Substitutions in a minibinder against ribosomal protein mS41

The target was small ribosomal subunit protein mS41 from Allomyces macrogynus: MIPALRLGARQFSTSVAAAAQVARPVPPPKGDVKDVKSFLYQIGRNMEPLASKIPSWDAMFTMDTHALKSLGLNPRQRKYLLLWAERYRQGRELRVIKNSGKRK

The starting design was a 68-residue minibinder: SRIRELREMIIYHEDELVDFQLDVDEFIENNPGMSSGAMRRYKRMAARRIARMKGIIRTLQRMLAALQ

Co-folded model of the target and the binder:
């Protein structure tokens, strides 16, 4: 019996229809980050060309991995984009995460 | 300062974690022909390594919080 798990998984977060909205708030663009293209440019890893596949700023922050896959993003692109979308919601500044490029 | 050092260490380990997680997802997608047993062993190793990296980050975050 795992009462704590049931409590934590209860998703009685205040509004479930808003869970999509609440769990995925869309932050306003700020500073040098003016649109999808500039967002993707700043996170690097050759993500900027994907701007043509992302329909809008709102879509970039609300699409899940399944939707991104249907747009043709590969596993690295999907995970990297979702990571930065979440960091940006939390107020973190965008930057490039260095690619080690090694098999070590 | 100690705070700056801890923030830099957290960033370093977060970046290493991201890079490894990207490698894992790519490996799984690029090896559909691997036996289920071998894939299961790889995923278990990857999960253990991810857990260790997250543990390091949590420890550093607690140390940073204690200084603020």
């Amino acid at each position: 019996m795992i009462p704590a798990l049931r409590l934590g998984a209860r998703q009685f977060s205040t509004s479930v229809a808003a869970a999509a909205q609440v769990a995925r708030p869309v932050p306003p663009p700020k500073g040098d980050v003016k649109d999808v293209k500039s967002f993707l440019y700043q996170i690097g890893r050759n993500m900027e060309p994907l701007a043509s596949k992302i329909p809008s700023w709102d879509a970039m922050f609300t699409m899940d991995t399944h939707a991104l896959k249907s747009l043709g993003l590969n596993p690295r692109q999907r995970k990297y984009l979702l990571l930065w979308a979440e960091r940006y919601r939390q107020g973190r500044e965008l930057r490039v995460i260095k690619n080690s490029g090694k098999r070590k | 300062s100690r705070i700056r050092e801890l923030r830099e260490m957290i960033i370093y380990h977060e970046d290493e974690l991201v890079d490894f997680q990207l490698d894992v997802d790519e490996f799984i997608e690029n090896n559909p022909g691997m036996s289920s047993g071998a894939m299961r062993r790889y995923k278990r190793m990857a999960a253990r390594r991810i857990a260790r990296m997250k543990g390091i980050i949590r420890t550093l975050q607690r140390m940073l919080a204690a200084l603020q």

The site on the target had a helical part, including Pro75, Arg76, Lys79, Tyr80 and Leu83, and a loop part, including Arg45, Arg92, Arg95 and Ile97 through Ser100. The binder met it with its first helix, where Val18 and Leu22 lay among acidic residues. Every structure here was computed, and so was every verdict on whether binding rose, fell or held; nothing was measured. Each variant was compared with the baseline, the best design up to that point.

1. Changing the binder's Asp25 to Ala was predicted to be strongly beneficial. Aspartate had formed a salt bridge with the target's Lys79. Alanine gave that up but still rested against the lysine, while the binder's Val18 gained contact with Tyr80. Perhaps a small, helix-favoring residue let the helix seat better, outweighing the charge pair. This variant became the baseline.

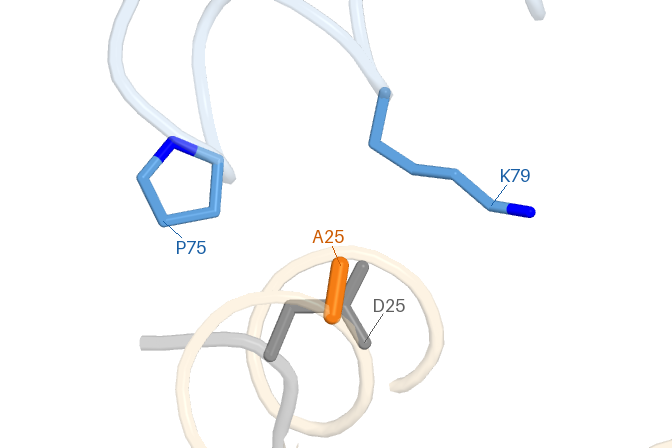
Asp25 to Ala near the target's Pro75 and Lys79, with the old side chain in gray, the new one in orange and target residues in blue. The close-ups each come from a single predicted structure, whose polar contacts are dashed; only those that persist from model to model count as bonds in the text.

2. Val18 to Phe together with Glu26 to His was predicted to bind far worse. Valine had nestled against the target's Tyr80, Leu83 and Ile97, and glutamate had paired with Arg76. The variant could not be placed reliably, so its contacts were unknown. Crowding by the ring or loss of the charge might have been responsible, and neither substitution was kept.

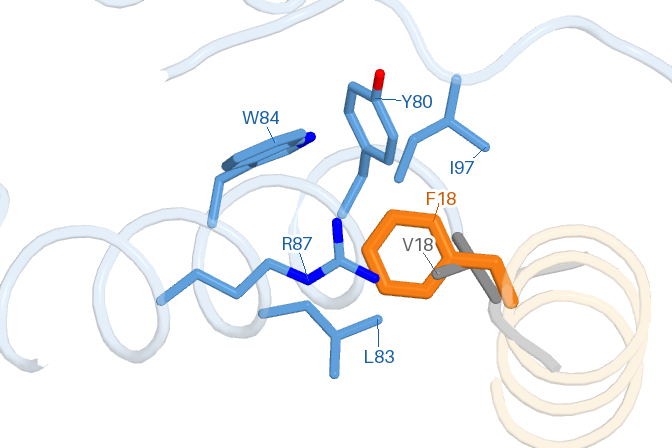
Val18 to Phe, overlaid on the earlier design's pose, with the target's Tyr80, Leu83, Trp84, Arg87 and Ile97.

3. Combining Glu14 to Gly with Glu26 to Lys was also predicted to be strongly deleterious. Glu14 had bridged to the target's Arg92 and Arg95, whereas glycine held no lasting contact. Lys26 still touched Arg76, but a positive charge now stood in place of the salt bridge. Charge repulsion, lost pairing and glycine's tendency to loosen helices were all plausible causes.

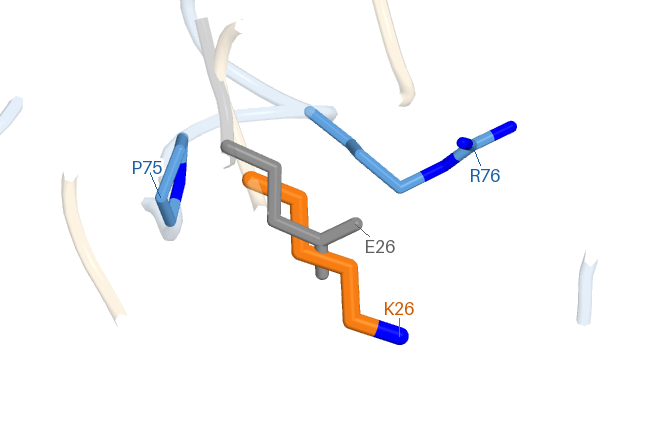
Glu26 to Lys beside the target's Pro75 and Arg76.

4. With Asp19 changed to Asn, the binder was predicted to bind better. The salt bridge to the target's Arg45 became a hydrogen bond, and asparagine also bonded to the Lys98 backbone and lay against Asn99. The binder's Asp15 gained its own bond to that backbone. An amide can donate as well as accept hydrogen bonds, which probably suited this loop. Asn19 joined Ala25 in the baseline.

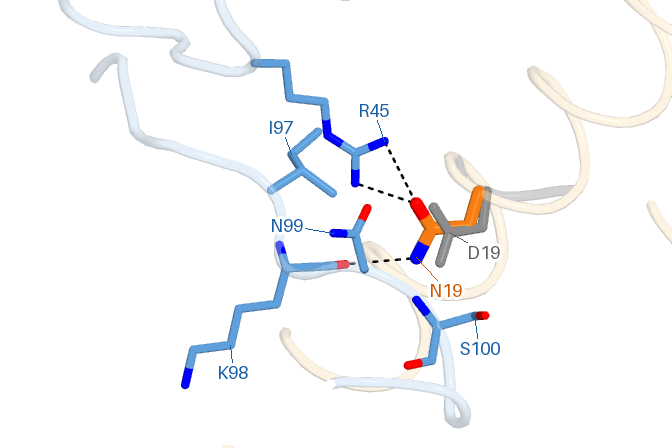
Asp19 to Asn among the target's Arg45, Ile97, Lys98, Asn99 and Ser100.

5. Leu22 to Phe, paired with Glu26 to His, was predicted to bind much worse. Phenylalanine retained leucine's contacts with the target's Lys79 and Tyr80 but not with Arg76, and histidine offered Arg76 a hydrogen bond in place of a salt bridge. Binder residues 15, 19 and 25 lost contacts too. The helix may have fitted less closely, though the blame could not be divided.

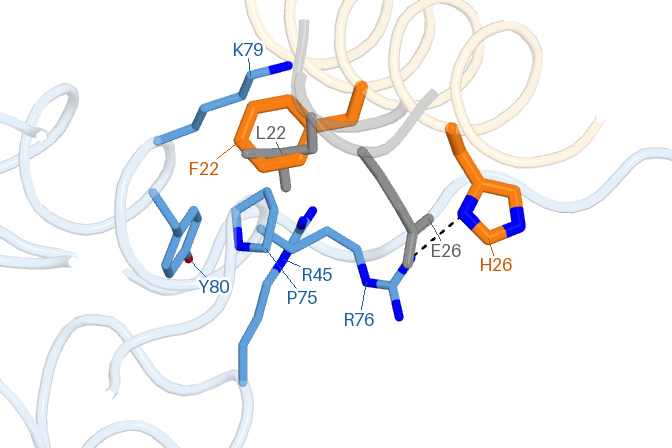
Leu22 to Phe and Glu26 to His, with the target's Arg45, Pro75, Arg76, Lys79 and Tyr80.

6. Shortening Glu26 to Asp was predicted to be neutral. The smaller acid no longer reached the target's Pro75 but kept both the packing and the salt bridge with Arg76. The proline contact therefore seemed dispensable for this position. Glutamate stayed in the baseline.

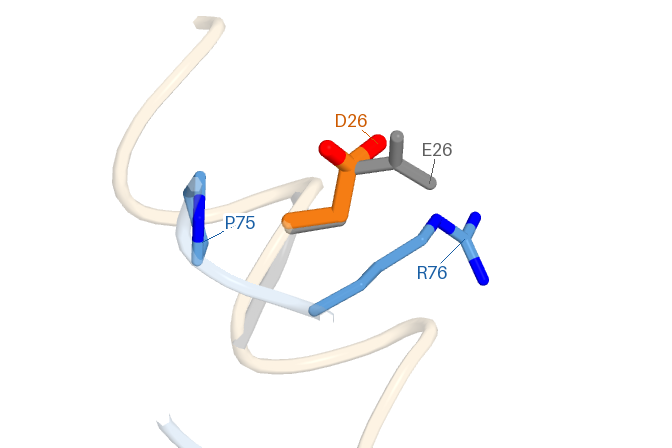
Glu26 to Asp next to the target's Pro75 and Arg76.

7. Ala25 to Tyr with Glu26 to Gln likewise came out neutral in the prediction. Tyrosine kept the contact with the target's Lys79, added Pro75 and hydrogen-bonded to Thr65. Glutamine held Arg76 through packing and a hydrogen bond. The charge at position 26 was thus not essential in this combination, although a gain from one substitution could have masked a loss from the other. Neither was carried forward.

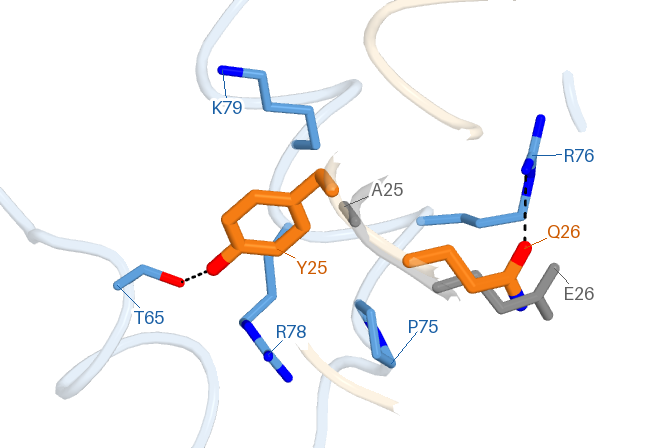
Ala25 to Tyr and Glu26 to Gln, with the target's Thr65, Pro75, Arg76, Arg78 and Lys79.

8. Replacing Glu29 with Leu was predicted to be highly deleterious. In the baseline, this glutamate formed salt bridges with the target's Lys69 and Arg78 while leaning on Pro75. Leucine preserved only the proline contact, which suggested that nonpolar packing could not stand in for the charge.

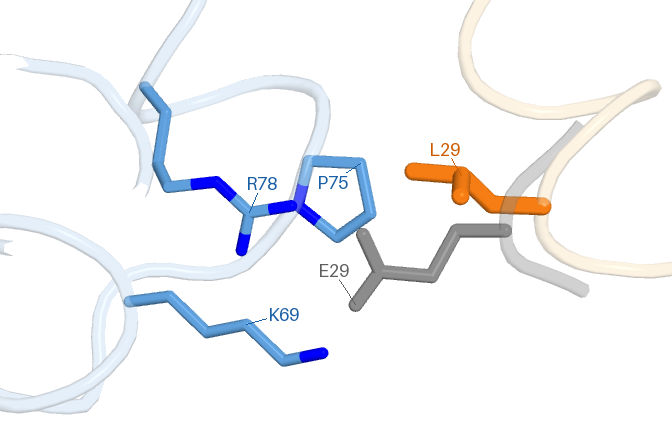
Glu29 to Leu among the target's Lys69, Pro75 and Arg78.

9. Glu29 to Lys was predicted to bind far worse as well. Again the contact with the target's Pro75 survived and the salt bridges disappeared. Lysine may also have been repelled by Lys69 and Arg78, but the leucine result suggested that losing the acid was enough. The baseline kept Glu29.

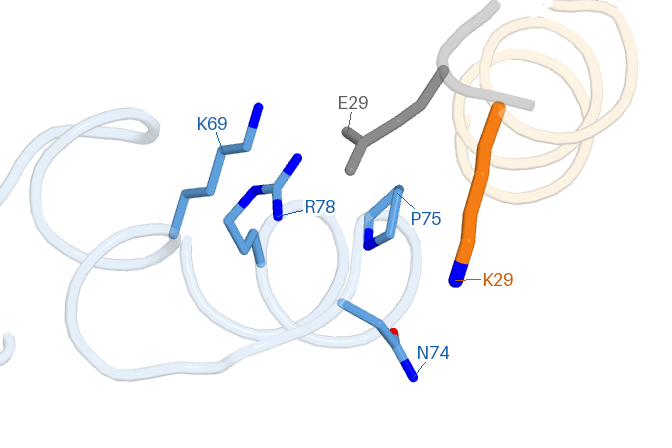
Glu29 to Lys near the target's Lys69, Asn74, Pro75 and Arg78.

10. The substitution of Asn19 to Tyr was predicted to be deleterious. Tyrosine spread along the target's Ile97, Lys98 and Asn99 and bonded to the backbone of the latter two, but it lacked asparagine's hydrogen bond to Arg45. More contact with the loop did not help, possibly because a compact amide could engage both the loop and the arginine.

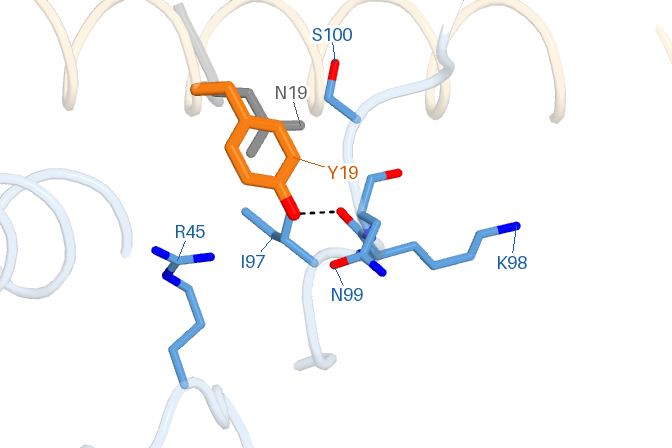
Asn19 to Tyr, with the target's Arg45 and the loop from Ile97 to Ser100.

11. Turning Asp15 to Pro gave a variant predicted to bind worse. Proline still touched the target's Ile97 but lost the salt bridge to Arg95 and the hydrogen bond to the Lys98 backbone. The binder's Glu14 picked up Arg87, evidently without making up the difference. Proline also lacks the backbone amide hydrogen that a helix relies on, so distortion may have contributed.

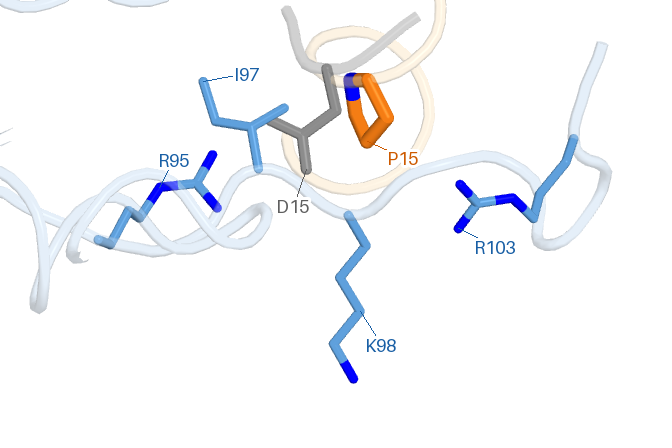
Asp15 to Pro near the target's Arg95, Ile97, Lys98 and Arg103.

12. Lengthening Asp15 to Glu was neutral in the prediction. Glutamate reproduced aspartate's contacts with the target's Arg95, Ile97 and Lys98 backbone, and added some packing on Lys98. The position appeared to accept an acid of either length, and aspartate was retained.

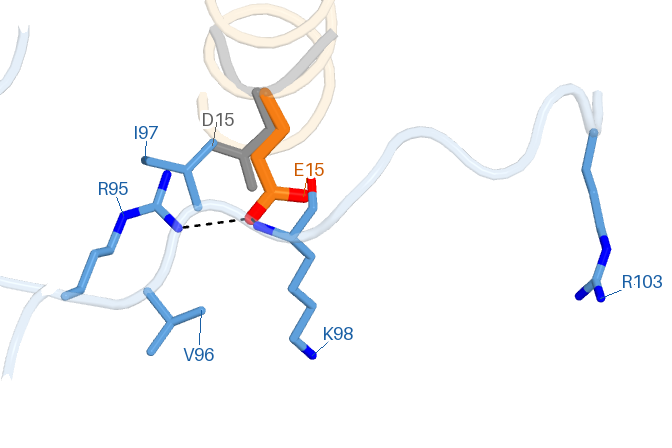
Asp15 to Glu, with the target's Arg95, Val96, Ile97, Lys98 and Arg103.

13. Ala25 to Gln was predicted to bind worse. Glutamine reached the target's Pro75 in addition to Lys79, but the binder's Glu29, one helical turn away, lost its salt bridge to Lys69. That disturbance may have been the cost. Size alone was an unconvincing explanation, since tyrosine had been tolerated here alongside Gln26.

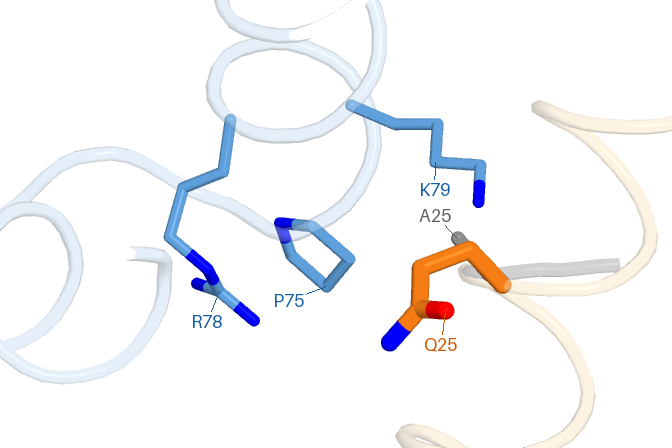
Ala25 to Gln beside the target's Pro75, Arg78 and Lys79.

14. For Leu22 to Gln, the predicted effect was severely deleterious. Leucine had sat against the target's Arg76, Lys79 and Tyr80, and with glutamine no dependable binding arrangement emerged. Arginine and lysine have hydrocarbon stems beneath their charged tips, and these, with the tyrosine ring, probably made a surface ill suited to a polar amide.

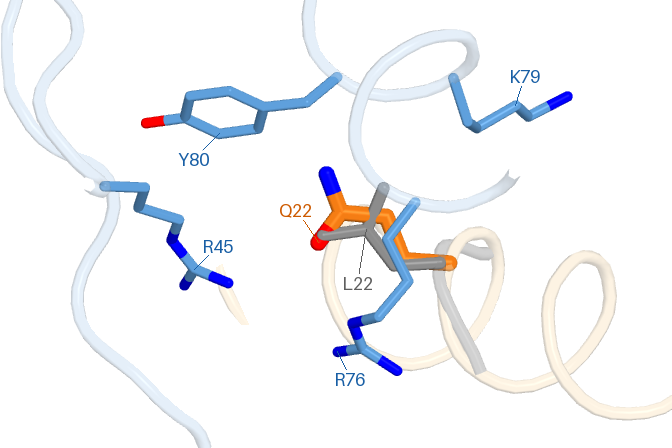
Leu22 to Gln, superimposed on the earlier design's pose, with the target's Arg45, Arg76, Lys79 and Tyr80.

15. Leu22 to Asp was similarly predicted to bind much worse, and its position on the target was too uncertain to read contacts from. An acid might have seemed a good partner for Arg76 and Lys79. Taken with the glutamine result, however, the outcome implied that this spot needed nonpolar packing, whatever the charges nearby.

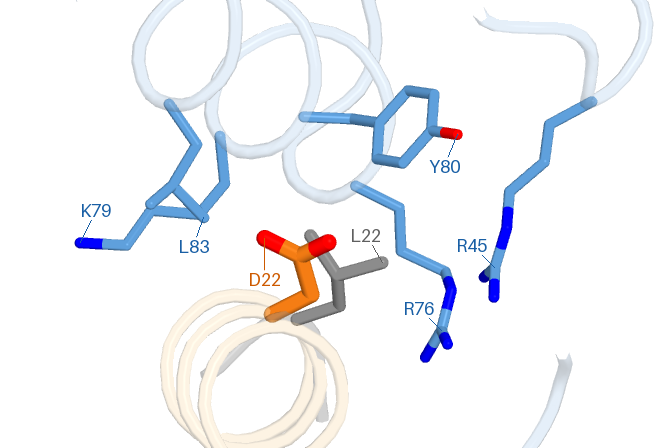
Leu22 to Asp, overlaid on the earlier design's pose, with the target's Arg45, Arg76, Lys79, Tyr80 and Leu83.

16. Ile11 to Val together with Leu22 to Val was predicted to be beneficial. Position 11 only grazed the target's Arg95 before and after, and Val22 kept leucine's contacts with Arg76, Lys79 and Tyr80. Elsewhere, the binder's Glu14 and Asp15 engaged Arg87 and its Gln21 met Leu83, while Asp15 released the Lys98 backbone. Smaller side chains may have let the helix settle differently, but neither substitution was tested alone. Both entered the baseline.

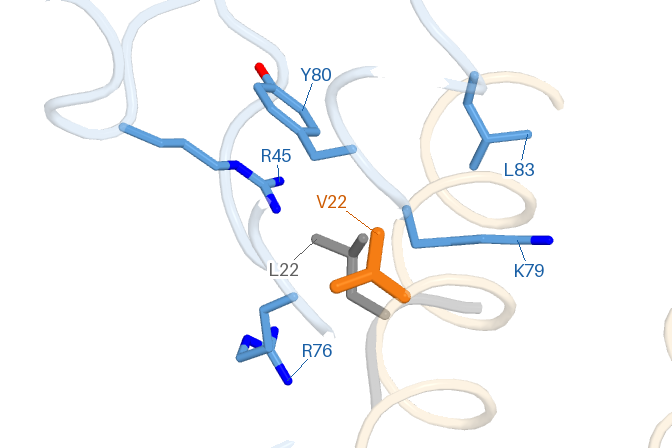
Leu22 to Val among the target's Arg45, Arg76, Lys79, Tyr80 and Leu83.

17. Glu14 to Leu combined with Ala25 to Phe was predicted to bind worse. Leucine kept the hydrogen bond from the binder's backbone to the target's Arg87 but lost the salt bridge to Arg92. Phenylalanine extended the packing from Lys79 to Thr65 and Pro75, and the binder shifted on the target. The lost charge, the added bulk or both could have been responsible, and the baseline stood.

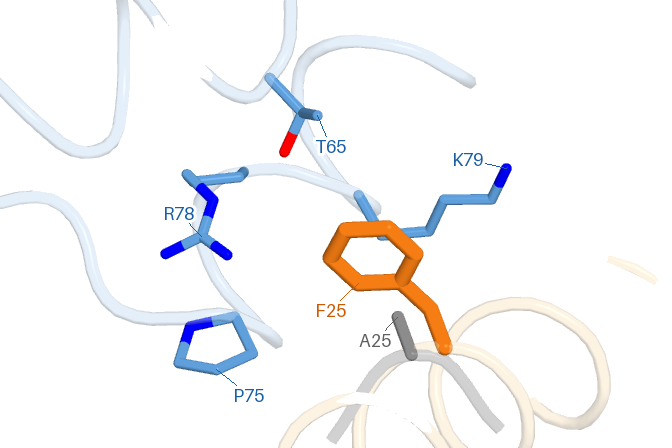
Ala25 to Phe, with the target's Thr65, Pro75, Arg78 and Lys79.

The best design overall was variant 16, carrying Ile11 to Val, Asp19 to Asn, Leu22 to Val and Asp25 to Ala. It had a confidently modelled interface and was predicted to bind far better than the starting design.

Its sequence was: SRIRELREMIVYHEDELVNFQVDVAEFIENNPGMSSGAMRRYKRMAARRIARMKGIIRTLQRMLAALQ

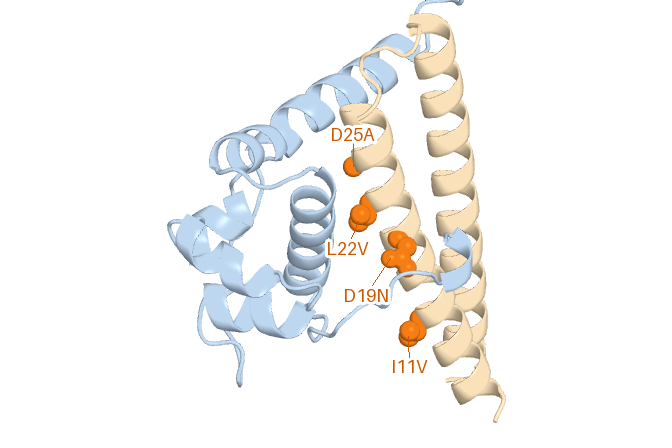
The final complex, with the target in pale blue, the binder in pale orange and the side chains that differed from the start as orange spheres.

For this target, the predictions favored a helix with a compact nonpolar center and acids on either side. At the center, the binder's Val18 lay on the target's Tyr80, Leu83 and Ile97, and valine or leucine at position 22 covered Arg76, Lys79 and Tyr80. Polar residues at 22 fared very poorly. So did phenylalanine at 18 or 22, though only tested alongside His26.

Among the binder's acids, the clearest case was Glu29, facing the target's Lys69 and Arg78. Position 15 took either acid toward Arg95, but not proline. Position 26 took either acid toward Arg76, or glutamine when paired with Tyr25, while every variant with histidine or lysine there fared badly. Glu14, facing Arg92, seemed worth keeping, although it was never changed alone.

Not every positive charge on the target called for an acid, however. The predictions preferred asparagine at binder position 19, between Arg45 and the Lys98 backbone, and alanine at 25, against Lys79. At both positions, giving up a salt bridge improved predicted binding, and larger side chains that touched more of the target brought no further gain.